Designing a minibinder against a Pseudomonas phage tail protein

The starting design is a helical minibinder of 94 residues that lays its third and fourth helices across the strands and loops of its target, a Pseudomonas phage tail protein. All structures and binding changes here come from prediction, not experiment.

Target sequence: MSNPTPKSAGTFSLAIDNNNPVAFQLVVAFEEPNHIRITGEREEWGEQVKRMEFHLAKTITGGRYYLNSPEVKLVKAVSDWVNTKYQVKTLTLDINADHTTRHIVGQFQFTADEIDSQGSGIGITGKGDFNIEYS

Starting binder sequence: SEEEILKEEFEELIEAAIEELEEVIPEADPEVAAKLEDFLDKINEVKESGEINLSALRKIYDAARFFLINGLGDPKEALAIYFRALDLAEKVKQ

Modelled complex:
Amino acid sequence: MSNPTPKSAGTFSLAIDNNNPVAFQLVVAFEEPNHIRITGEREEWGEQVKRMEFHLAKTITGGRYYLNSPEVKLVKAVSDWVNTKYQVKTLTLDINADHTTRHIVGQFQFTADEIDSQGSGIGITGKGDFNIEYS
Amino acid sequence: SEEEILKEEFEELIEAAIEELEEVIPEADPEVAAKLEDFLDKINEVKESGEINLSALRKIYDAARFFLINGLGDPKEALAIYFRALDLAEKVKQ
């Protein structure tokens, strides 16, 4: 008999532009062969970003990371399902990690442009945090 | 071939989703069971059609998400289905 707890890996919130932070309803964190995958997702109607994904190096340590850091293997801001819509252009990610307890705490700030905007300047700024235990 | 590999991955994903649904439904509260039966019906339709497309994959993804949000079934299996559906959908989108 499986006990499916925790239902959530922890907390994960995101604020877009000057809007209030919104907590993701589904927060999952999972160690895969090549990275730790951290995902927040919500069903809330009207949200510009329904899913936020990070793939981090399994050995990531405490520190400040950027989009081009080798420890940041993927960052996605997804509008719905597989429609990314946004290309992340800049990222600052502050990490505290304890792999003995499998805990990662992060604070992040990013900018993203709408894919196929053809340089029209359509974009978003996001900031948020996560505090998760990965399985 | 790449197409044969995608088909095998898709069929395995369908079967994994159906198996998890069939394991959970008998133990779920009636309201939850009704929602799970609806997912199962949709996924069986996908299986019978044999079509590999984004709409079919979304149905599997939606079921896995429902498991995860509501703490249903085996969380490791639900996570596997969730991510497998997303990853396969990215391949199909290409």

At one end, binder Leu54, Leu57, Arg58, Tyr61, Leu86 and Ala89 gather around the target loop bearing Trp81 and Val82. At the other, binder Leu68, Leu79, Tyr82 and Phe83 cover target Leu26, Val28 and Phe30. Between them, binder Tyr61, Arg65 and Tyr82 make polar contacts with target Glu41. Each round makes substitutions in the template, the best binder so far.

The first round combines Tyr61Ile, Ala89Ile and Glu90Lys, and is predicted to impair binding severely. The model cannot place this variant reliably. Isoleucine cannot reproduce Tyr61's hydrogen bonds to target Glu41 and Arg51, Ile89 may crowd target Trp81, and Lys90 puts a like charge where glutamate paired with target Lys76. The starting design remains the template.

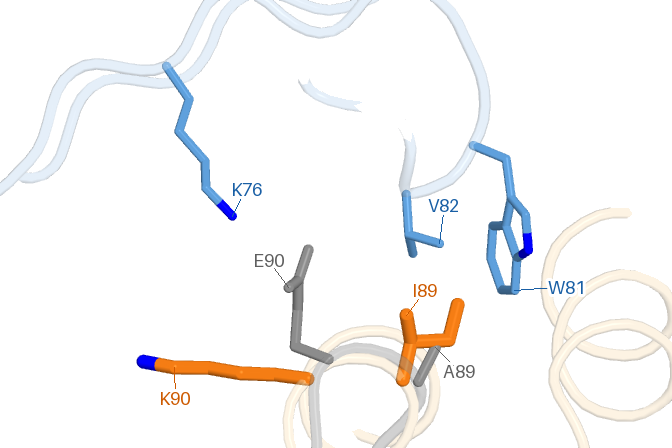
Glu90Lys and Ala89Ile laid onto the starting pose near target Lys76, Trp81 and Val82, with old side chains gray, new ones orange and target residues blue. Only one of the repeated predictions is pictured each time, with dashes for its possible hydrogen bonds; the text follows the consensus of the predictions, so the two can differ.

Arg58Tyr and Arg65Lys, both in helix 3, leave predicted binding about the same and are not kept. Position 58 gives up its salt bridge to target Asp80 but still touches Trp81, while Lys65 pairs with target Glu43 as well as Glu41. The loss and gain may offset each other.

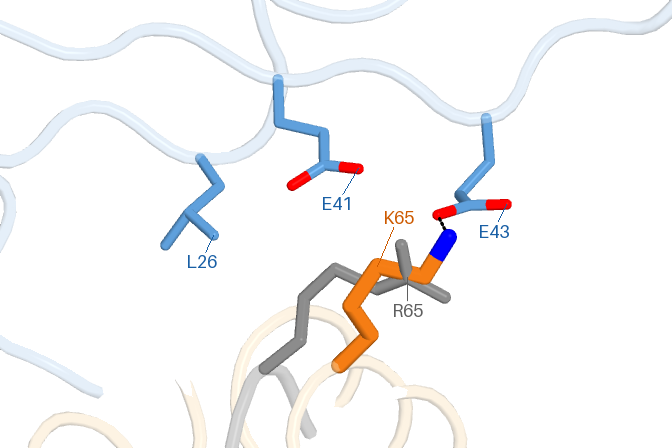
Arg65Lys beside target Leu26, Glu41 and Glu43.

With Arg58His, Leu86Ile and Lys93Tyr, predicted binding is again essentially unchanged, so the template stands. His58 loses the bridge to target Asp80, Ile86 retains target Arg51 but not Trp81, and Tyr93 rests against target Val82 without lysine's hydrogen bond to its backbone. Together these contacts appear dispensable.

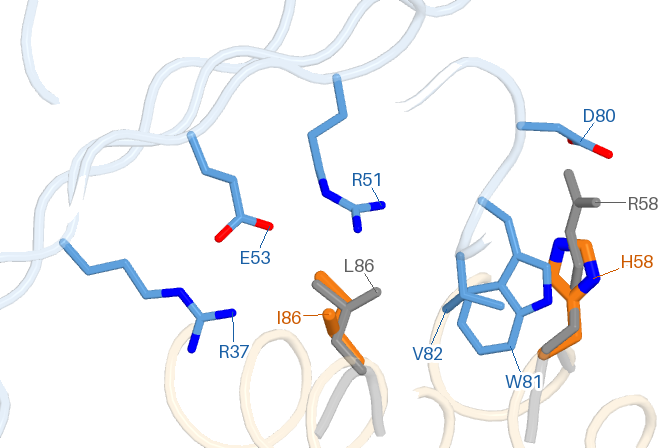
Leu86Ile and Arg58His near target Arg51, Asp80 and Trp81.

Ser55Asp with Phe83Ser is predicted to improve binding, and becomes the template. Position 55 makes no lasting contact either way. In helix 4, Ser83 gives up phenylalanine's contact with target Val28, stays against Arg37 and hydrogen-bonds to Glu32. A small polar residue plausibly suits this charged border of the hydrophobic patch.

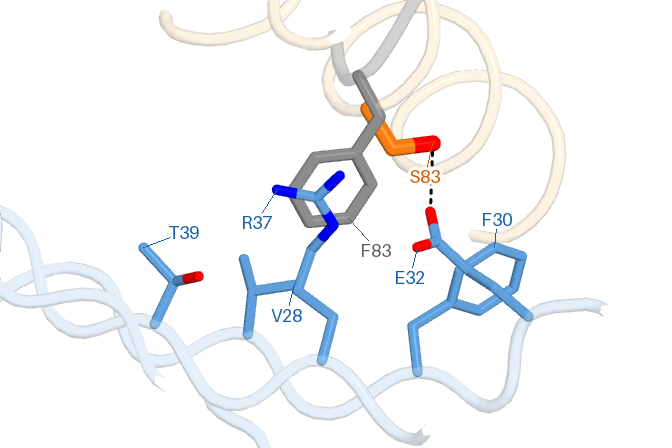
Phe83Ser among target Val28, Glu32 and Arg37.

Leu68Ser and Leu86Asp are predicted to impair binding greatly and are discarded. No dependable pose emerges. The leucines covered target Leu26 and target Arg51 and Trp81, respectively, so short polar replacements probably strip away useful hydrophobic surface.

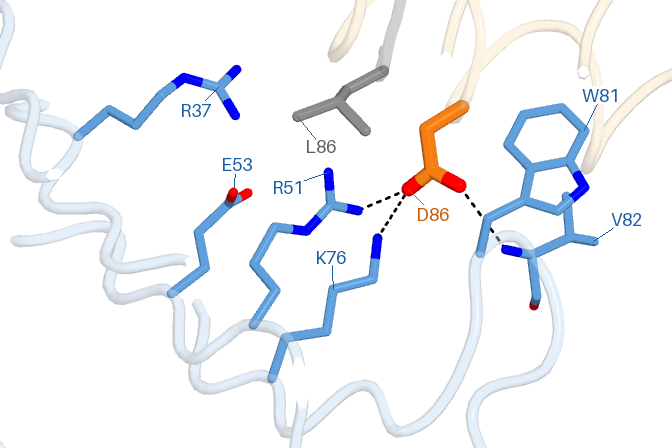
Leu86Asp near target Arg37, Arg51 and Trp81.

Ala85Leu and Leu86Tyr enlarge neighboring helix 4 residues and are predicted to impair binding drastically. The pose is again uncertain. Ala85 only grazed target Trp81 and Leu86 already reached it, so there may be no room for more bulk. Neither is kept.

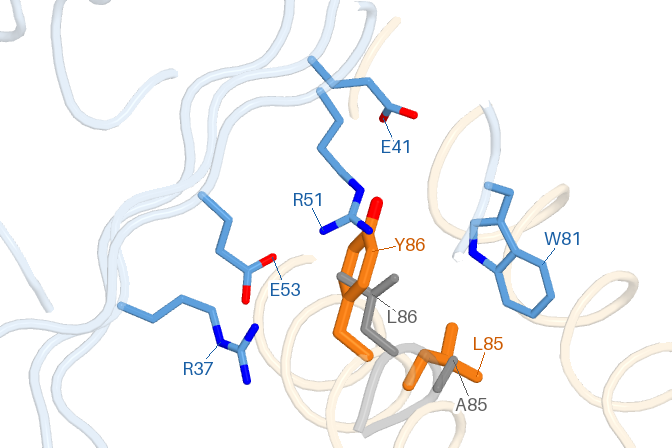
Leu86Tyr and Ala85Leu near target Arg51 and Trp81.

Next come Leu54Tyr and Arg58Tyr, which are predicted to impair binding and are dropped. Tyr54 still meets target Val82, but a backbone hydrogen bond to Trp81 disappears, as does position 58's bridge to target Asp80. Tyr58 was tolerated earlier, making Tyr54 the likelier cause.

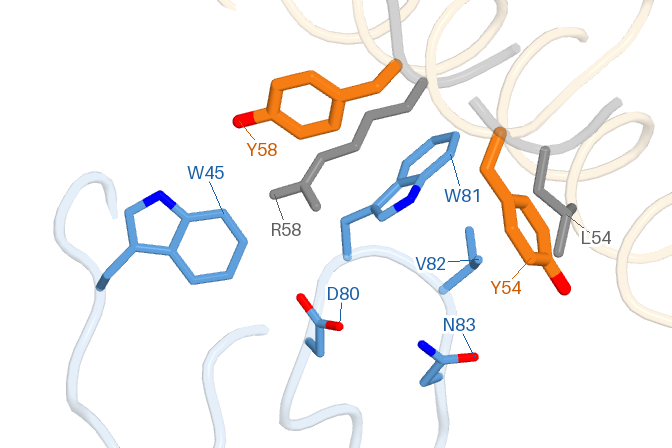
Arg58Tyr and Leu54Tyr beside target Asp80, Trp81 and Val82.

Arg58Lys and Leu86Ile are predicted to improve binding, and both are carried forward. Lys58 stays against target Trp81, losing the bridge to Asp80 but also an unfavorable approach to Lys50. Ile86 keeps target Arg51, and binder Ser83 now reaches target Phe30. Relief of repulsion may help, though Ile86's earlier appearance in a neutral variant leaves the credit unclear.

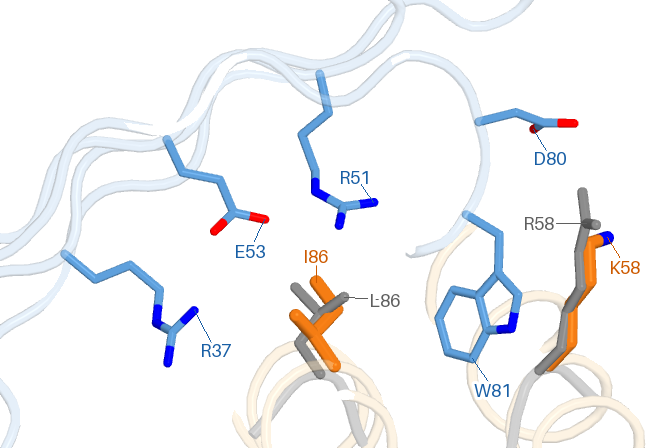
Leu86Ile and Arg58Lys near target Arg51, Asp80 and Trp81.

Ile14Val, together with the reversions Lys58Arg and Ser83Phe, is predicted to impair binding, so the template holds. Position 14 lies in helix 1, off the interface. Arg58 regains target Asp80 and Phe83 reaches target Val28 and Thr39, yet binder Leu54 and Arg65 lose contacts with target Val82 and the Arg42 backbone. The restored side chains may seat helix 3 less well.

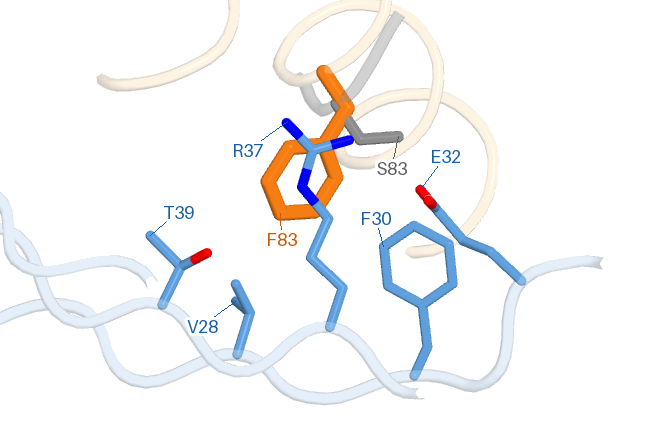
Ser83Phe among target Val28, Arg37 and Thr39.

Leu72Val, Pro75Gln and Leu79Ala are predicted to improve binding and enter the template. Val72, in a loop, makes no persistent target contact. Gln75 reaches target Lys7, which proline did not, and Ala79 still touches target Val28 and Phe30. Binder Tyr82 gains contact with target Thr39 and Glu41, suggesting that helix 4 settles more snugly.

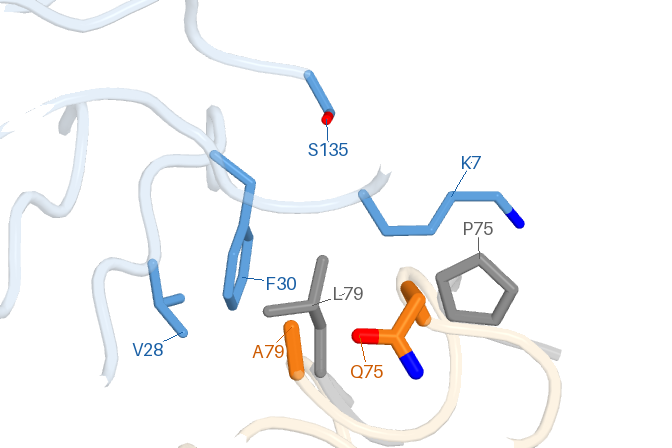
Leu79Ala and Pro75Gln near target Lys7, Val28 and Phe30.

The combination Ile69Leu, Lys76Ile and Ala80Lys is predicted to improve binding and is adopted. Leu69, in helix 3, adds target Gln25 to its contacts with Leu26 and Glu43. Ile76 and Lys80 lie against target Ser135 and Phe30, respectively, which their predecessors only brushed. Each probably extends the rim of the interface, lysine through its long carbon chain.

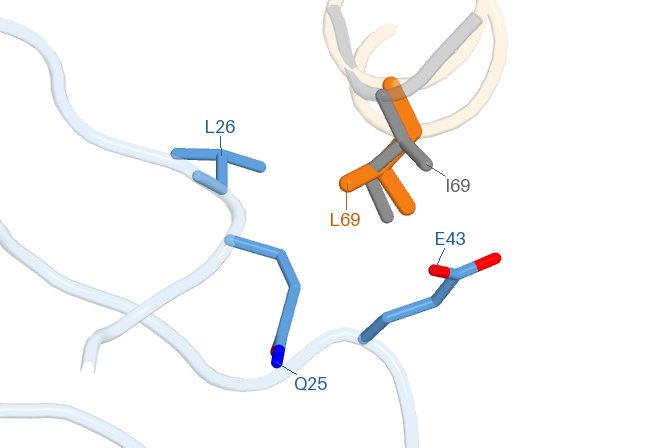
Ile69Leu beside target Gln25, Leu26 and Glu43.

Replacing helix 3 leucines through Leu54Gln, Leu57Gln and Leu69Ala is predicted to impair binding. The glutamines make only glancing contact with the target's Trp81 loop, and Ala69 scarcely reaches target Leu26 and Glu43. Both ends of the helix seem to need hydrophobic bulk, and the leucines stay.

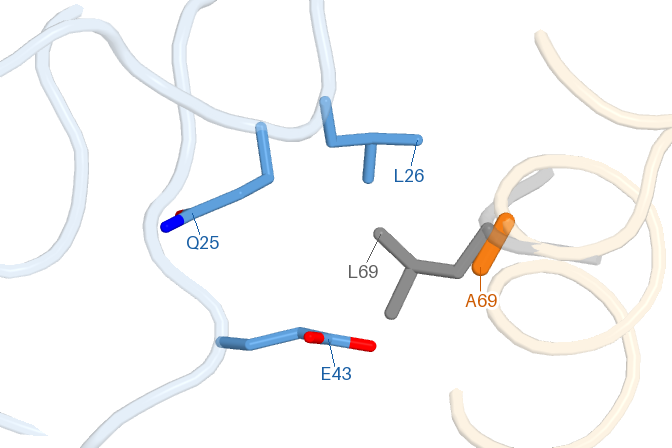
Leu69Ala beside target Gln25, Leu26 and Glu43.

Lys58Arg, Ser83Tyr and Ile86Leu are predicted to impair binding and are set aside. Arg58 simply touches target Trp81, which Leu86 also regains, while Tyr83 hydrogen-bonds to target Thr39 and the Val28 backbone. However, binder Leu68 and Ala79 lose target Val28, and Ile76 loses target Ser135. The large ring may gain contacts at its neighbors' expense.

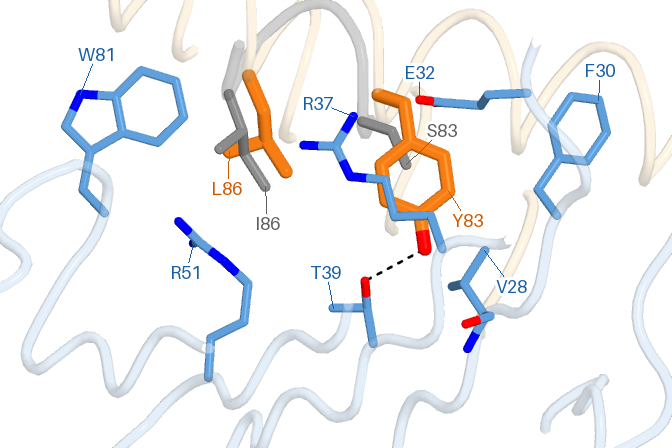
Ser83Tyr and Ile86Leu near target Val28, Thr39, Arg51 and Trp81.

Lys80Leu, Tyr82Lys and Ser83Glu are predicted to impair binding sharply, and none is retained. Leu80 keeps target Phe30. Lys82 forms a salt bridge with target Glu41 but abandons tyrosine's contacts with Leu26, Val28 and Thr39. Glu83 pairs with target Arg37 while approaching the like charges of Glu41 and Glu53. The new bridges apparently cannot repay these costs.

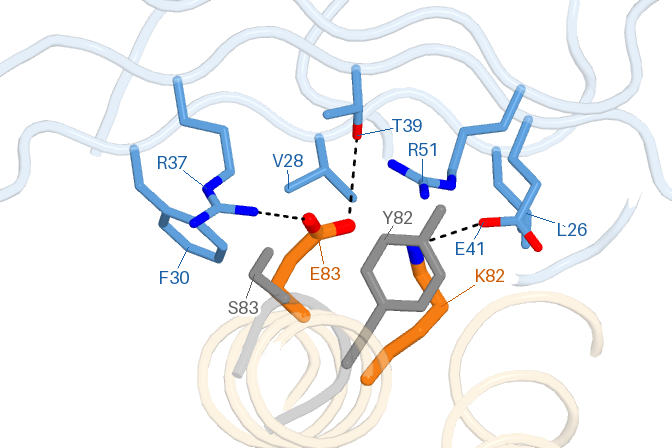
Ser83Glu and Tyr82Lys among target Leu26, Val28, Arg37 and Glu41.

Ile86Leu with Ala89Leu is predicted to impair binding, leaving the template in place. The two positions keep their respective target partners, Arg51 and Trp81, so local contacts explain little. Farther away, binder Leu68 loses target Val28 and Ile76 loses target Ser135, hinting at a small displacement.

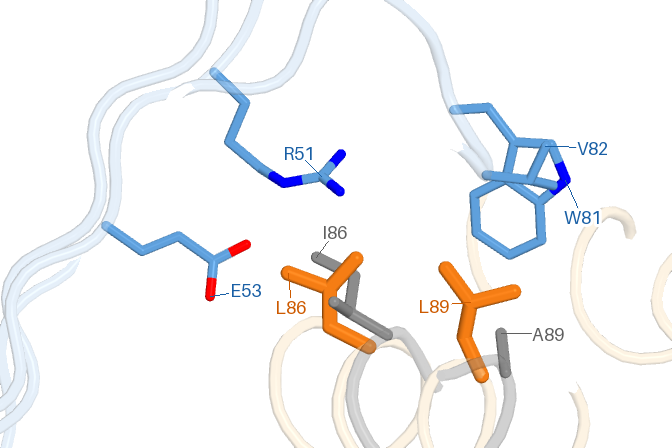
Ile86Leu and Ala89Leu near target Arg51 and Trp81.

Leu57Trp, Arg65His and Lys80Ile are predicted to impair binding heavily and are rejected. The pose shifts, and binder positions 57, 58 and 61 all leave target Trp81. His65 loses arginine's bridge to target Glu41 and hydrogen bonds to the Arg42 and Glu43 backbone, while Ile80 still touches target Phe30. Helix 3 seems to lose its anchors.

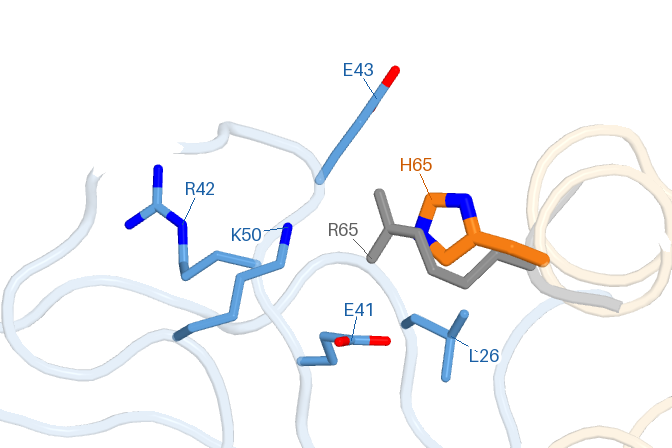
Arg65His near target Glu41, Arg42 and Glu43.

Ile76Lys and Tyr82Lys are predicted to impair binding greatly, and the template is unchanged. Binder Lys76 hardly reaches target Ser135, and Lys82 again trades broad ring contacts for a bridge to target Glu41. Earlier templates tolerated lysine at 76, so suspicion falls mainly on position 82.

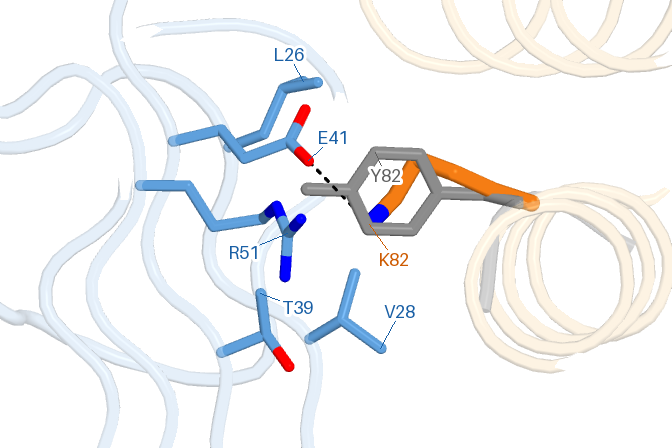
Tyr82Lys among target Leu26, Val28, Thr39 and Glu41.

Gln75Gly, Ala79Met and Tyr82His make little difference to predicted binding and are not adopted. Gly75 nearly loses target Lys7, and His82 keeps only the hydrogen bond to target Glu41. Met79 extends beyond target Val28 and Phe30 to Ser8 and Ala9, perhaps compensating for the smaller ring.

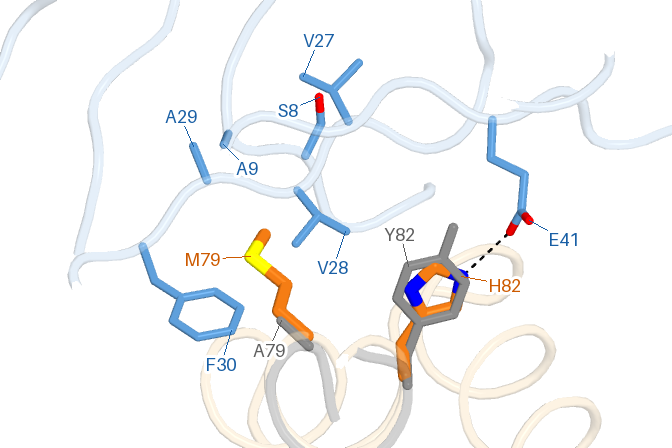
Ala79Met and Tyr82His near target Ser8, Ala9, Val28, Phe30 and Glu41.

The best design overall is the template completed by Ile69Leu, Lys76Ile and Ala80Lys. It also carries Ser55Asp, Arg58Lys, Leu72Val, Pro75Gln, Leu79Ala, Phe83Ser and Leu86Ile. Its interface is confidently modelled, and its predicted binding is far better than the starting design's.

Final binder sequence: SEEEILKEEFEELIEAAIEELEEVIPEADPEVAAKLEDFLDKINEVKESGEINLDALKKIYDAARFFLLNGVGDQIEAAKIYSRAIDLAEKVKQ

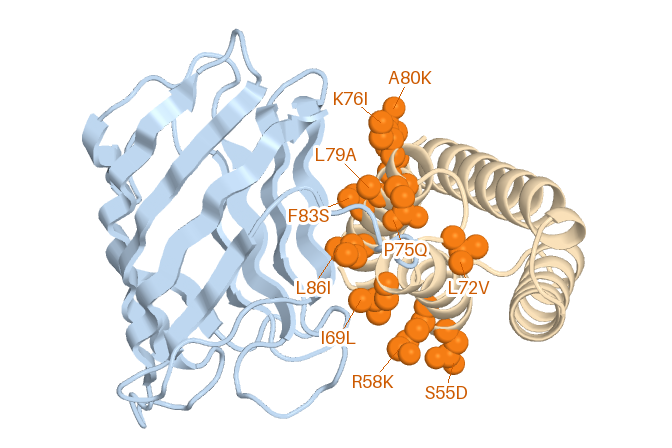
The final complex, with the target pale blue, the binder pale orange and side chains that differ from the start as orange spheres.

Although the substitutions came in groups, the predictions favor a recognizable binder. Around target Trp81, Val82 and Arg51, they favor leucines at binder positions 54 and 57, lysine at 58, isoleucine at 86 and a small alanine at 89. Target Glu41 is well served by Tyr61, a long positive residue at 65, and a hydrogen-bonding ring at 82, with tyrosine also covering the nearby strands. Across target Leu26, Val28 and Phe30, they favor binder Leu68, Leu69, Ala79 and Lys80, with Gln75 and Ile76 at the rim and a small serine at 83.

The predictions disfavor extra bulk at binder positions 54, 57, 83, 85, 86 and 89, polar replacements for the interface leucines, and lysine at 82. On this target, preserving the fit of both helices appears to matter more than adding a salt bridge.